# Side-chain swaps in a minibinder against a STAS/SEC14 domain-containing protein

Target, a STAS/SEC14 domain-containing protein: MFKYRYAIEYKADFNEVILDLGIDSSLKNGYLITNSLGSDIFGDSATIQEEVGKLIELLKGKIKLYEGGGNVNLIRSDKFFTNFEDIFAEDDEENRTCEIEKVEYVKILLLWAKENFKYKSQRGVIMKEEAEGALDWIKKIHIEICEIERQQVEW

Starting binder: MRLRPLPSPEGRPPAVWVYLDDRGRHIPFRLTREGDTARLKASPKILATMTDETADALAAVAEAFLAGRLPPDLSLSADSPAELRERLRRLR

Here is the predicted structure of the unmutated complex.
């Protein structure tokens, strides 16, 4: 289950799904994650699989750091957290960041990916078979995330 | 071709926008007013790979921005960059 509140908006003119993470005050600057979903992490199956794969390797301890993004945020993941850092701050402005638990970020990314594939299939933007394959993959990853979460002990 | 703002902190006008090209690729950018001109900020990769067609579209967005014609809830779509520029000129 998800720790942070969210809302889902469907943008028909754009054939996009927006996952609004700015509505939960306990997730400071959650809108930064919203901005990365689509602009740093593209909504195609290959890109999502690569991003999730890296996060799984981090959760399993196979790698210690992962850096991504670069279009709207710098995205940096370490042992426990993923940090989103706005790249658009001017020299005279404070730079905004959002920090979230890695496991929660993976869950959010999978939720957005699921809704994105369902919506794009409904809109006729991707083939139904492509969406079904991606959704089946997401189900398998959800099981893996749940297992990782259950095996984690306090560190 | 689509143009919309990205979410911003509550109570603040949008500063970051995304232009979606004809393939749905996101081109995020920020506009800042500097007197009578606009400065456009985007990632180095986006700036290095920007097509002339996209640059022309963003110039039209900057012109609308300077004229005060980009409302914070703006959501535009067009079938071509020329149509997008025309819609930007007609905003009031």
């Amino acid at each position: 289950m998800f720790k942070y509140r969210y809302a889902i908006e469907y943008k028909a003119d754009f054939n996009e799904v927006i996952l609004d993470l700015g509505i939960d005050s306990s997730l400071k600057n959650g809108y930064l994650i919203t901005n990365s979903l689509g602009s740093d992490i593209f909504g195609d199956s290959a890109t999502i699989q690569e991003e999730v794969g890296k996060l799984i390797e981090l959760l399993k301890g196979k790698i210690k750091l992962y850096e991504g993004g670069g279009n709207v945020n710098l995205i940096r993941s370490d042992k426990f957290f993923t940090n989103f850092e706005d790249i658009f701050a001017e020299d005279d402005e404070e730079n905004r960041t959002c920090e979230i638990e890695k496991v929660e970020y993976v869950k959010i990314l999978l939720l957005w990916a699921k809704e994105n594939f369902k919506y794009k299939s409904q809109r006729g933007v991707i083939m139904k078979e492509e969406a079904e394959g991606a959704l089946d993959w997401i189900k398998k990853i959800h099981i893996e995330i749940c297992e990782i979460e259950r095996q984690q002990v306090e560190w | 071709m689509r143009l919309r703002p990205l979410p911003s902190p509550e109570g603040r006008p949008p500063a970051v926008w995304v232009y979606l090209d004809d393939r749905g690729r996101h081109i995020p950018f920020r506009l800042t007013r500097e007197g009578d001109t606009a400065r456009l900020k985007a990632s180095p990769k986006i700036l290095a790979t920007m097509t002339d067609e996209t640059a022309d579209a963003l110039a039209a967005v900057a012109e609308a921005f300077l004229a005060g014609r980009l409302p914070p809830d703006l959501s535009l779509s067009a079938d071509s960059p020329a149509e997008l520029r025309e819609r930007l000129r007609r905003l009031r």

All structures described here, and every gain, loss or lack of change, were estimated by computation rather than measured.

## Round 1: L3M+S8V

The binder's loop residues L3 and S8 only grazed the target's F14 and Y31, respectively. Swapping both was computed to be unfavorable, and the starting design remained the running best. In a shifted pose, M3 lay against target S39, V8 found no lasting partner, and binder P7 lost its backbone hydrogen bond to target N35. That loss may have helped outweigh the new contacts.

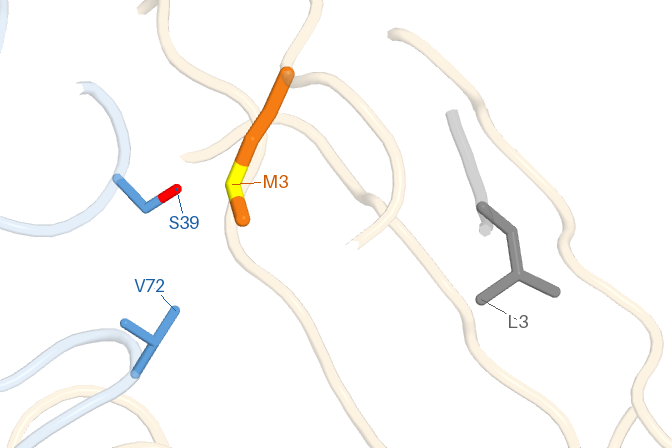
L3M near target S39 and V72, with the old binder overlaid on the new pose, the old side chain gray, the new one orange and target residues blue. In every panel, a dashed line is a polar contact in that particular model; only those that persist from model to model count as bonds in the text.

## Round 2: L20Y+S75P

Binder L20 and S75, on the first and fourth strands, both rested against target F14. Their replacement was computed to be strongly unfavorable. Both kept that contact and Y20 hydrogen-bonded to target E16, but binder S43 and I46 let go of target N71. Proline, which lacks a backbone NH, may have disturbed its strand.

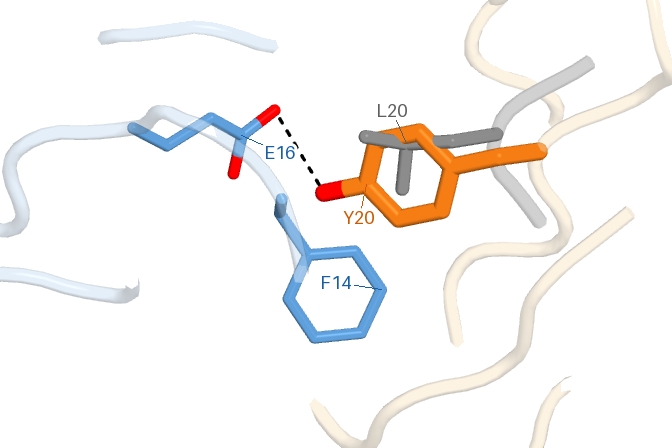
L20Y beside target F14 and E16.

## Round 3: R23G+H26S

Binder loop residue R23 had no stable target partner, while H26, on the second strand, hydrogen-bonded to target E16, S39 and the G38 backbone. The pair was computed to be highly unfavorable, and the binder could not be placed reliably. Glycine may have loosened the loop, or this pose may have depended on the histidine's bonds.

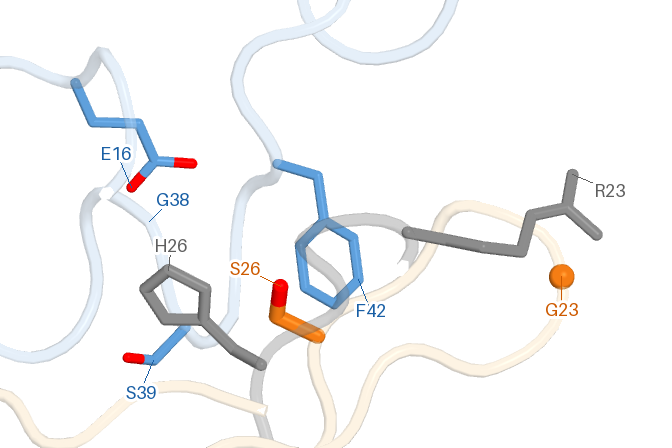
H26S and R23G with target E16, G38, S39 and F42.

## Round 4: L3R+R4V

Next to the lightly engaged L3, binder R4 leaned on target F14 and formed a salt bridge with E16. The computed effect of these swaps was strongly unfavorable. The binder moved, both new residues made backbone hydrogen bonds to target E16, and V4 contacted target K11, F14 and I18. These gains apparently could not repay the lost salt bridge and hydrogen bonds to target D13 and N35.

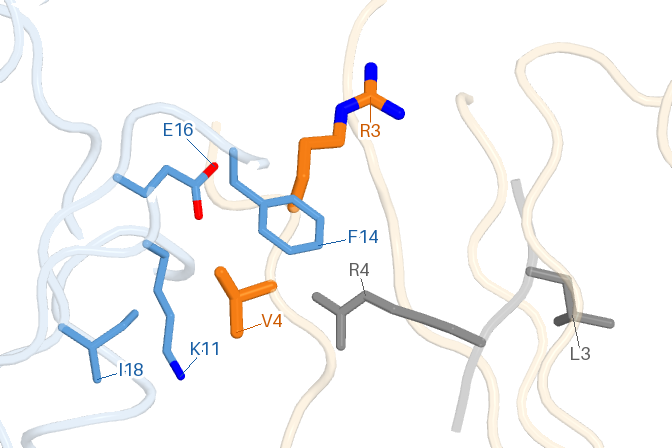
R4V and L3R near target K11, F14, E16 and I18, with the old binder overlaid on the new pose.

## Round 5: P7V+S75M

Binder loop residue P7 hydrogen-bonded through its backbone to target N35, and S75 touched target F14. This combination was computed to be favorable and became the running best. V7 kept the bond and added packing against target Y31, whereas M75 made no persistent contact.

The pose shifted, bringing binder R4 to the backbone of target V17 and L37 and taking binder L20 off F14. Valine's branched, nonpolar side chain plausibly suited the Y31 ring, although neither swap was tested alone.

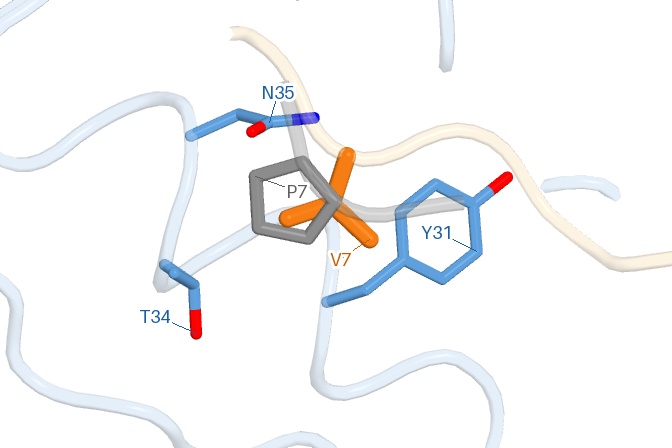
P7V beside target Y31, T34 and N35.

## Round 6: R12E+K41Y

In the new running best, loop residue R12 formed salt bridges with target D86 and E93, close to the like-charged R96. Binder K41, on the third strand, engaged target F88, D91 and the A89 backbone. Changing both was computed to be strongly unfavorable. In an altered pose, E12 paired with R96 and Y41 retained only F88. Removing positive charges from this largely acidic region probably cost more than the new pairing returned.

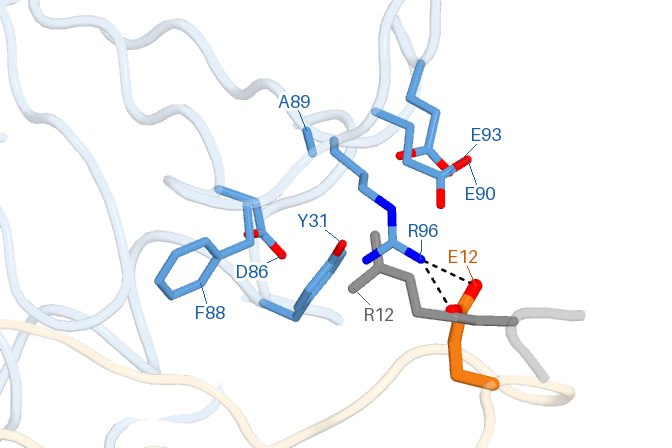
R12E among target residues including D86, E93 and R96.

## Round 7: R4F+L6Y

Binder R4 held target E16, F14, G38 and nearby backbone, while L6, in the same loop, nestled against target N35, V72 and F88. The aromatic replacements were computed to be very unfavorable, leaving no dependable pose. Phenylalanine could not supply arginine's charge or hydrogen bonds, and tyrosine may have crowded the leucine site.

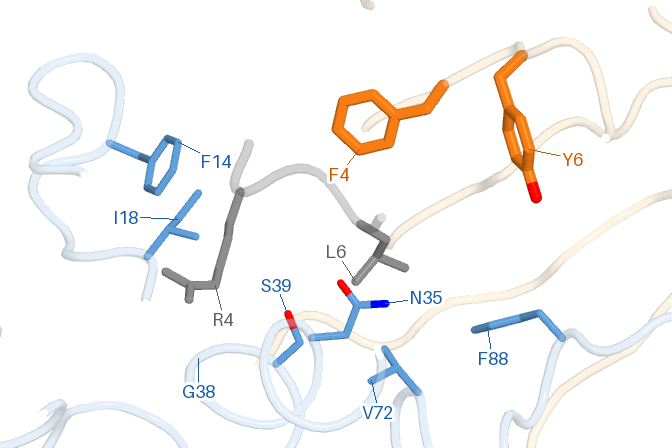
R4F and L6Y, superimposed on the earlier pose, near target F14, N35, G38, V72 and F88.

## Round 8: P5L+M75D

Binder loop residue P5 sat against target F14, and M75 had no regular partner on the target. The result was computed to be strongly unfavorable, and the binding arrangement became uncertain. Proline may have braced the loop between R4 and L6, or aspartate, a poor strand former, may have weakened the fold.

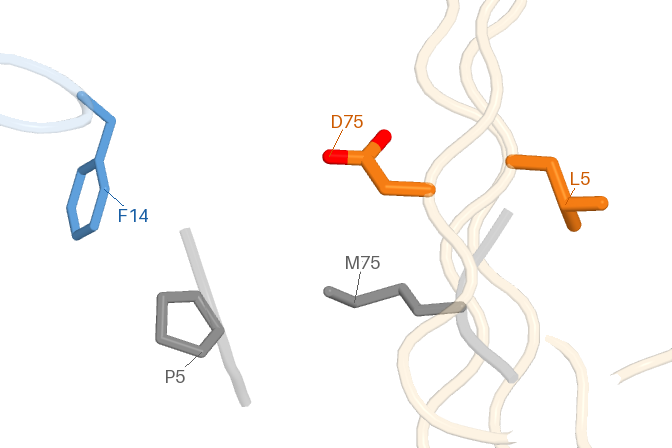
P5L and M75D, superimposed on the earlier pose, with target F14.

## Round 9: P13F+R39Y

Binder loop residue P13 brushed target E90, and R39, on the third strand, formed a salt bridge with target D91. These swaps were computed to be markedly unfavorable. Neither ring settled on the target, and binder R12 lost its bridges to target D86 and E93. Weaker charge pairing was the likely cause.

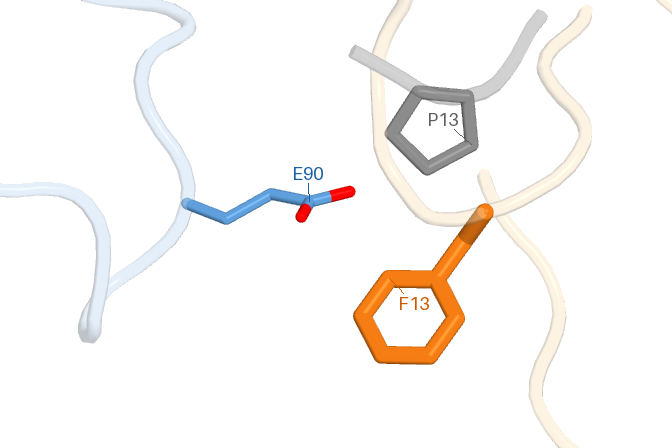
P13F near target E90, with the old binder overlaid on the new pose.

## Round 10: R2P+H26S

Near the binder's N-terminus, R2 lay against target D13, while H26 by now made only a backbone hydrogen bond to target N71. Computed to be favorable, these swaps joined P7V+S75M in the running best. P2 met target F14, a reasonable match between nonpolar rings, and S26 preserved the backbone bond.

H26S had also appeared in round 3, with a different partner swap and in an earlier pose. The histidine may have become dispensable once its side chain no longer bonded to the target.

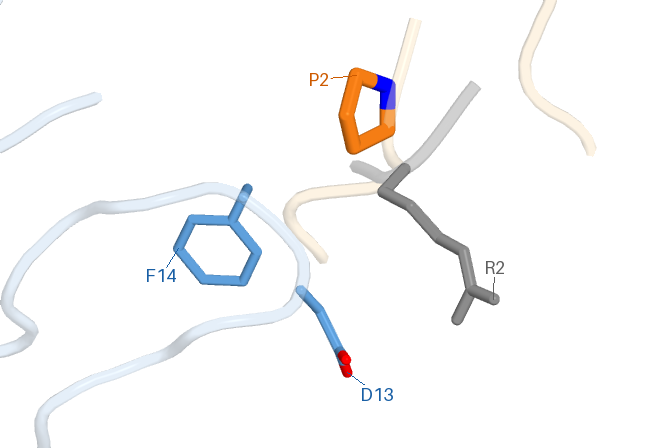
R2P beside target D13 and F14.

## Round 11: W17M+S43V

On the binder's first strand, W17 pressed against target F88, while binder loop residue S43 hydrogen-bonded to the backbone of target G70. The change was computed to be strongly unfavorable, and no trustworthy placement emerged. Losing the broad aromatic surface, the serine hydroxyl or both could have been responsible.

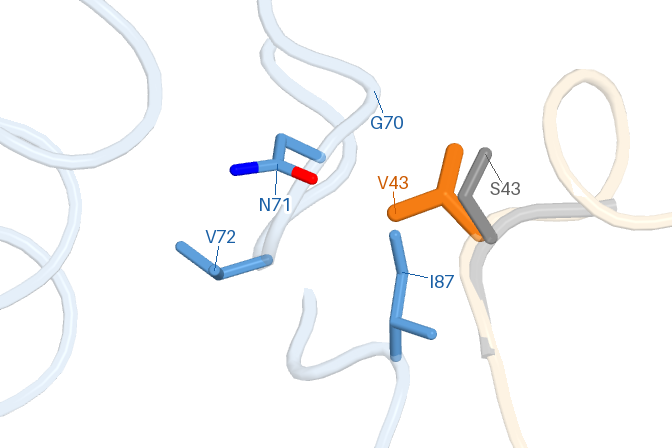
S43V, superimposed on the earlier pose, near target G70, N71, V72 and I87.

## Round 12: V7P+P28A

Binder V7 contacted target Y31 and N35, and P28, on the second strand, covered target V72 and F88. This pair was computed to be unfavorable by a wide margin. The restored P7 touched N35 but lacked the hydrogen bond and the Y31 contact. A28 kept F88 and gained a backbone bond to target N71, but lost V72. Thinner nonpolar packing at both sites probably contributed.

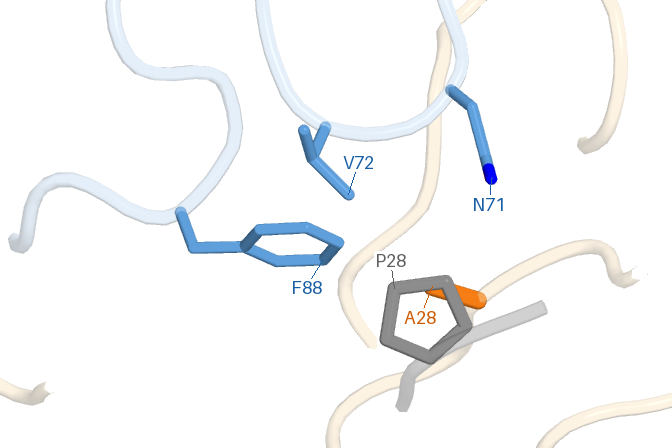
P28A beside target N71, V72 and F88.

## Round 13: L6F+R39M

Binder L6 occupied the site formed by target N35, V72 and F88, and binder R39 paired with target D91. The computed outcome was strongly unfavorable. F6 lost V72, M39 held no target residue, and binder S26 and P28 released target N71 and V72, respectively. The larger ring may have displaced the second strand, though the missing salt bridge offered another explanation.

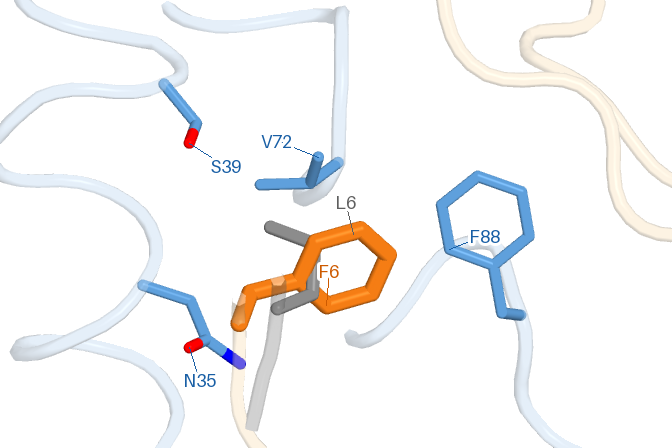
L6F among target N35, S39, V72 and F88.

## Round 14: L6N+P9Y

Binder L6, still against target N35, V72 and F88, was swapped along with loop residue P9, which rested on target Y31 and R96. Together they were computed to be highly unfavorable, with no well-defined pose. Polar asparagine was probably a poor match for V72 and F88, and removing proline may have relaxed the loop.

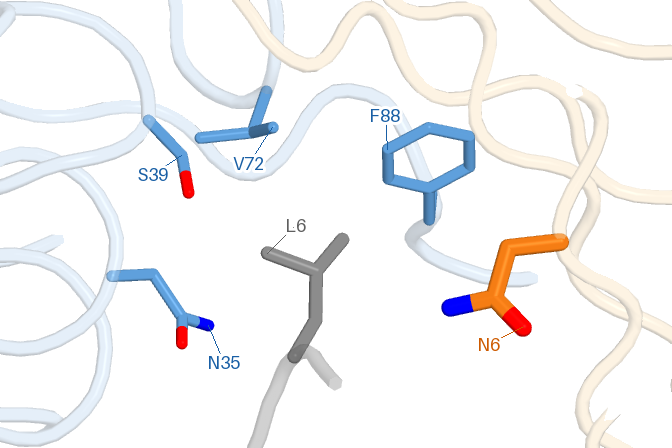
L6N, superimposed on the earlier pose, among target N35, S39, V72 and F88.

## Round 15: S26Y+I27V

On the binder's second strand, S26 made its backbone bond to target N71, which I27 only skimmed. Replacing them was computed to be strongly unfavorable. Both new residues made just glancing contact with N71, and binder P2 left target F14. Tyrosine's bulk may have disrupted a backbone bond that both histidine and serine had allowed.

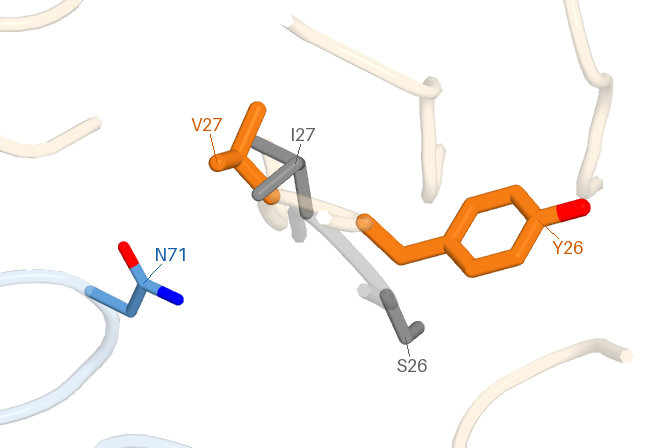
S26Y and I27V beside target N71.

## The resulting design and the target's preferences

The best design overall carried R2P+P7V+H26S+S75M and was computed to be far more favorable than the start, with a confidently predicted interface.

Final binder: MPLRPLVSPEGRPPAVWVYLDDRGRSIPFRLTREGDTARLKASPKILATMTDETADALAAVAEAFLAGRLPPDLMLSADSPAELRERLRRLR

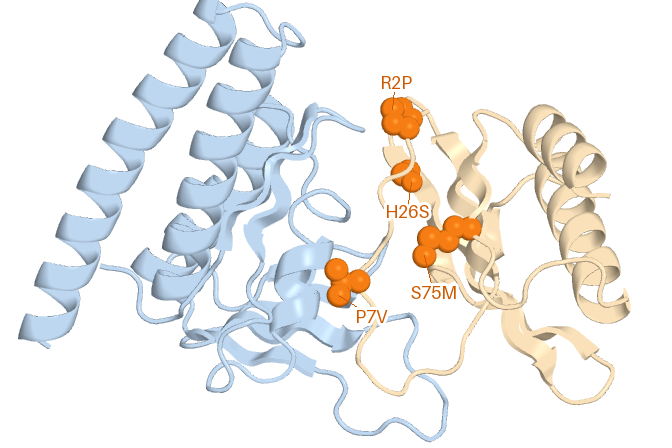
The final complex, with the target pale blue, the binder pale orange and side chains that differ from the start as orange spheres.

The predictions favored a binder whose N-terminal loop laid compact nonpolar side chains on the target: proline at position 2 against F14, leucine at 6 against V72 and F88, and valine at 7 and proline at 9 against Y31. Binder W17 and P28 added to the cover over target F88.

Around this packing, they favored positive charges facing the target's acids, with binder R4 at E16, R12 at D86 and E93, R30 at E90 and R39 at D91, while K41 bonded to the A89 backbone. Small serines at binder positions 26 and 43 suited the approach to target N71 and G70.

The predictions disfavored trading away the basic residues at binder positions 4, 12, 39 and 41, placing aromatic or polar residues at 6, tyrosine at 26, or proline or aspartate at 75. Because the swaps came in pairs, each single-position preference remained an inference.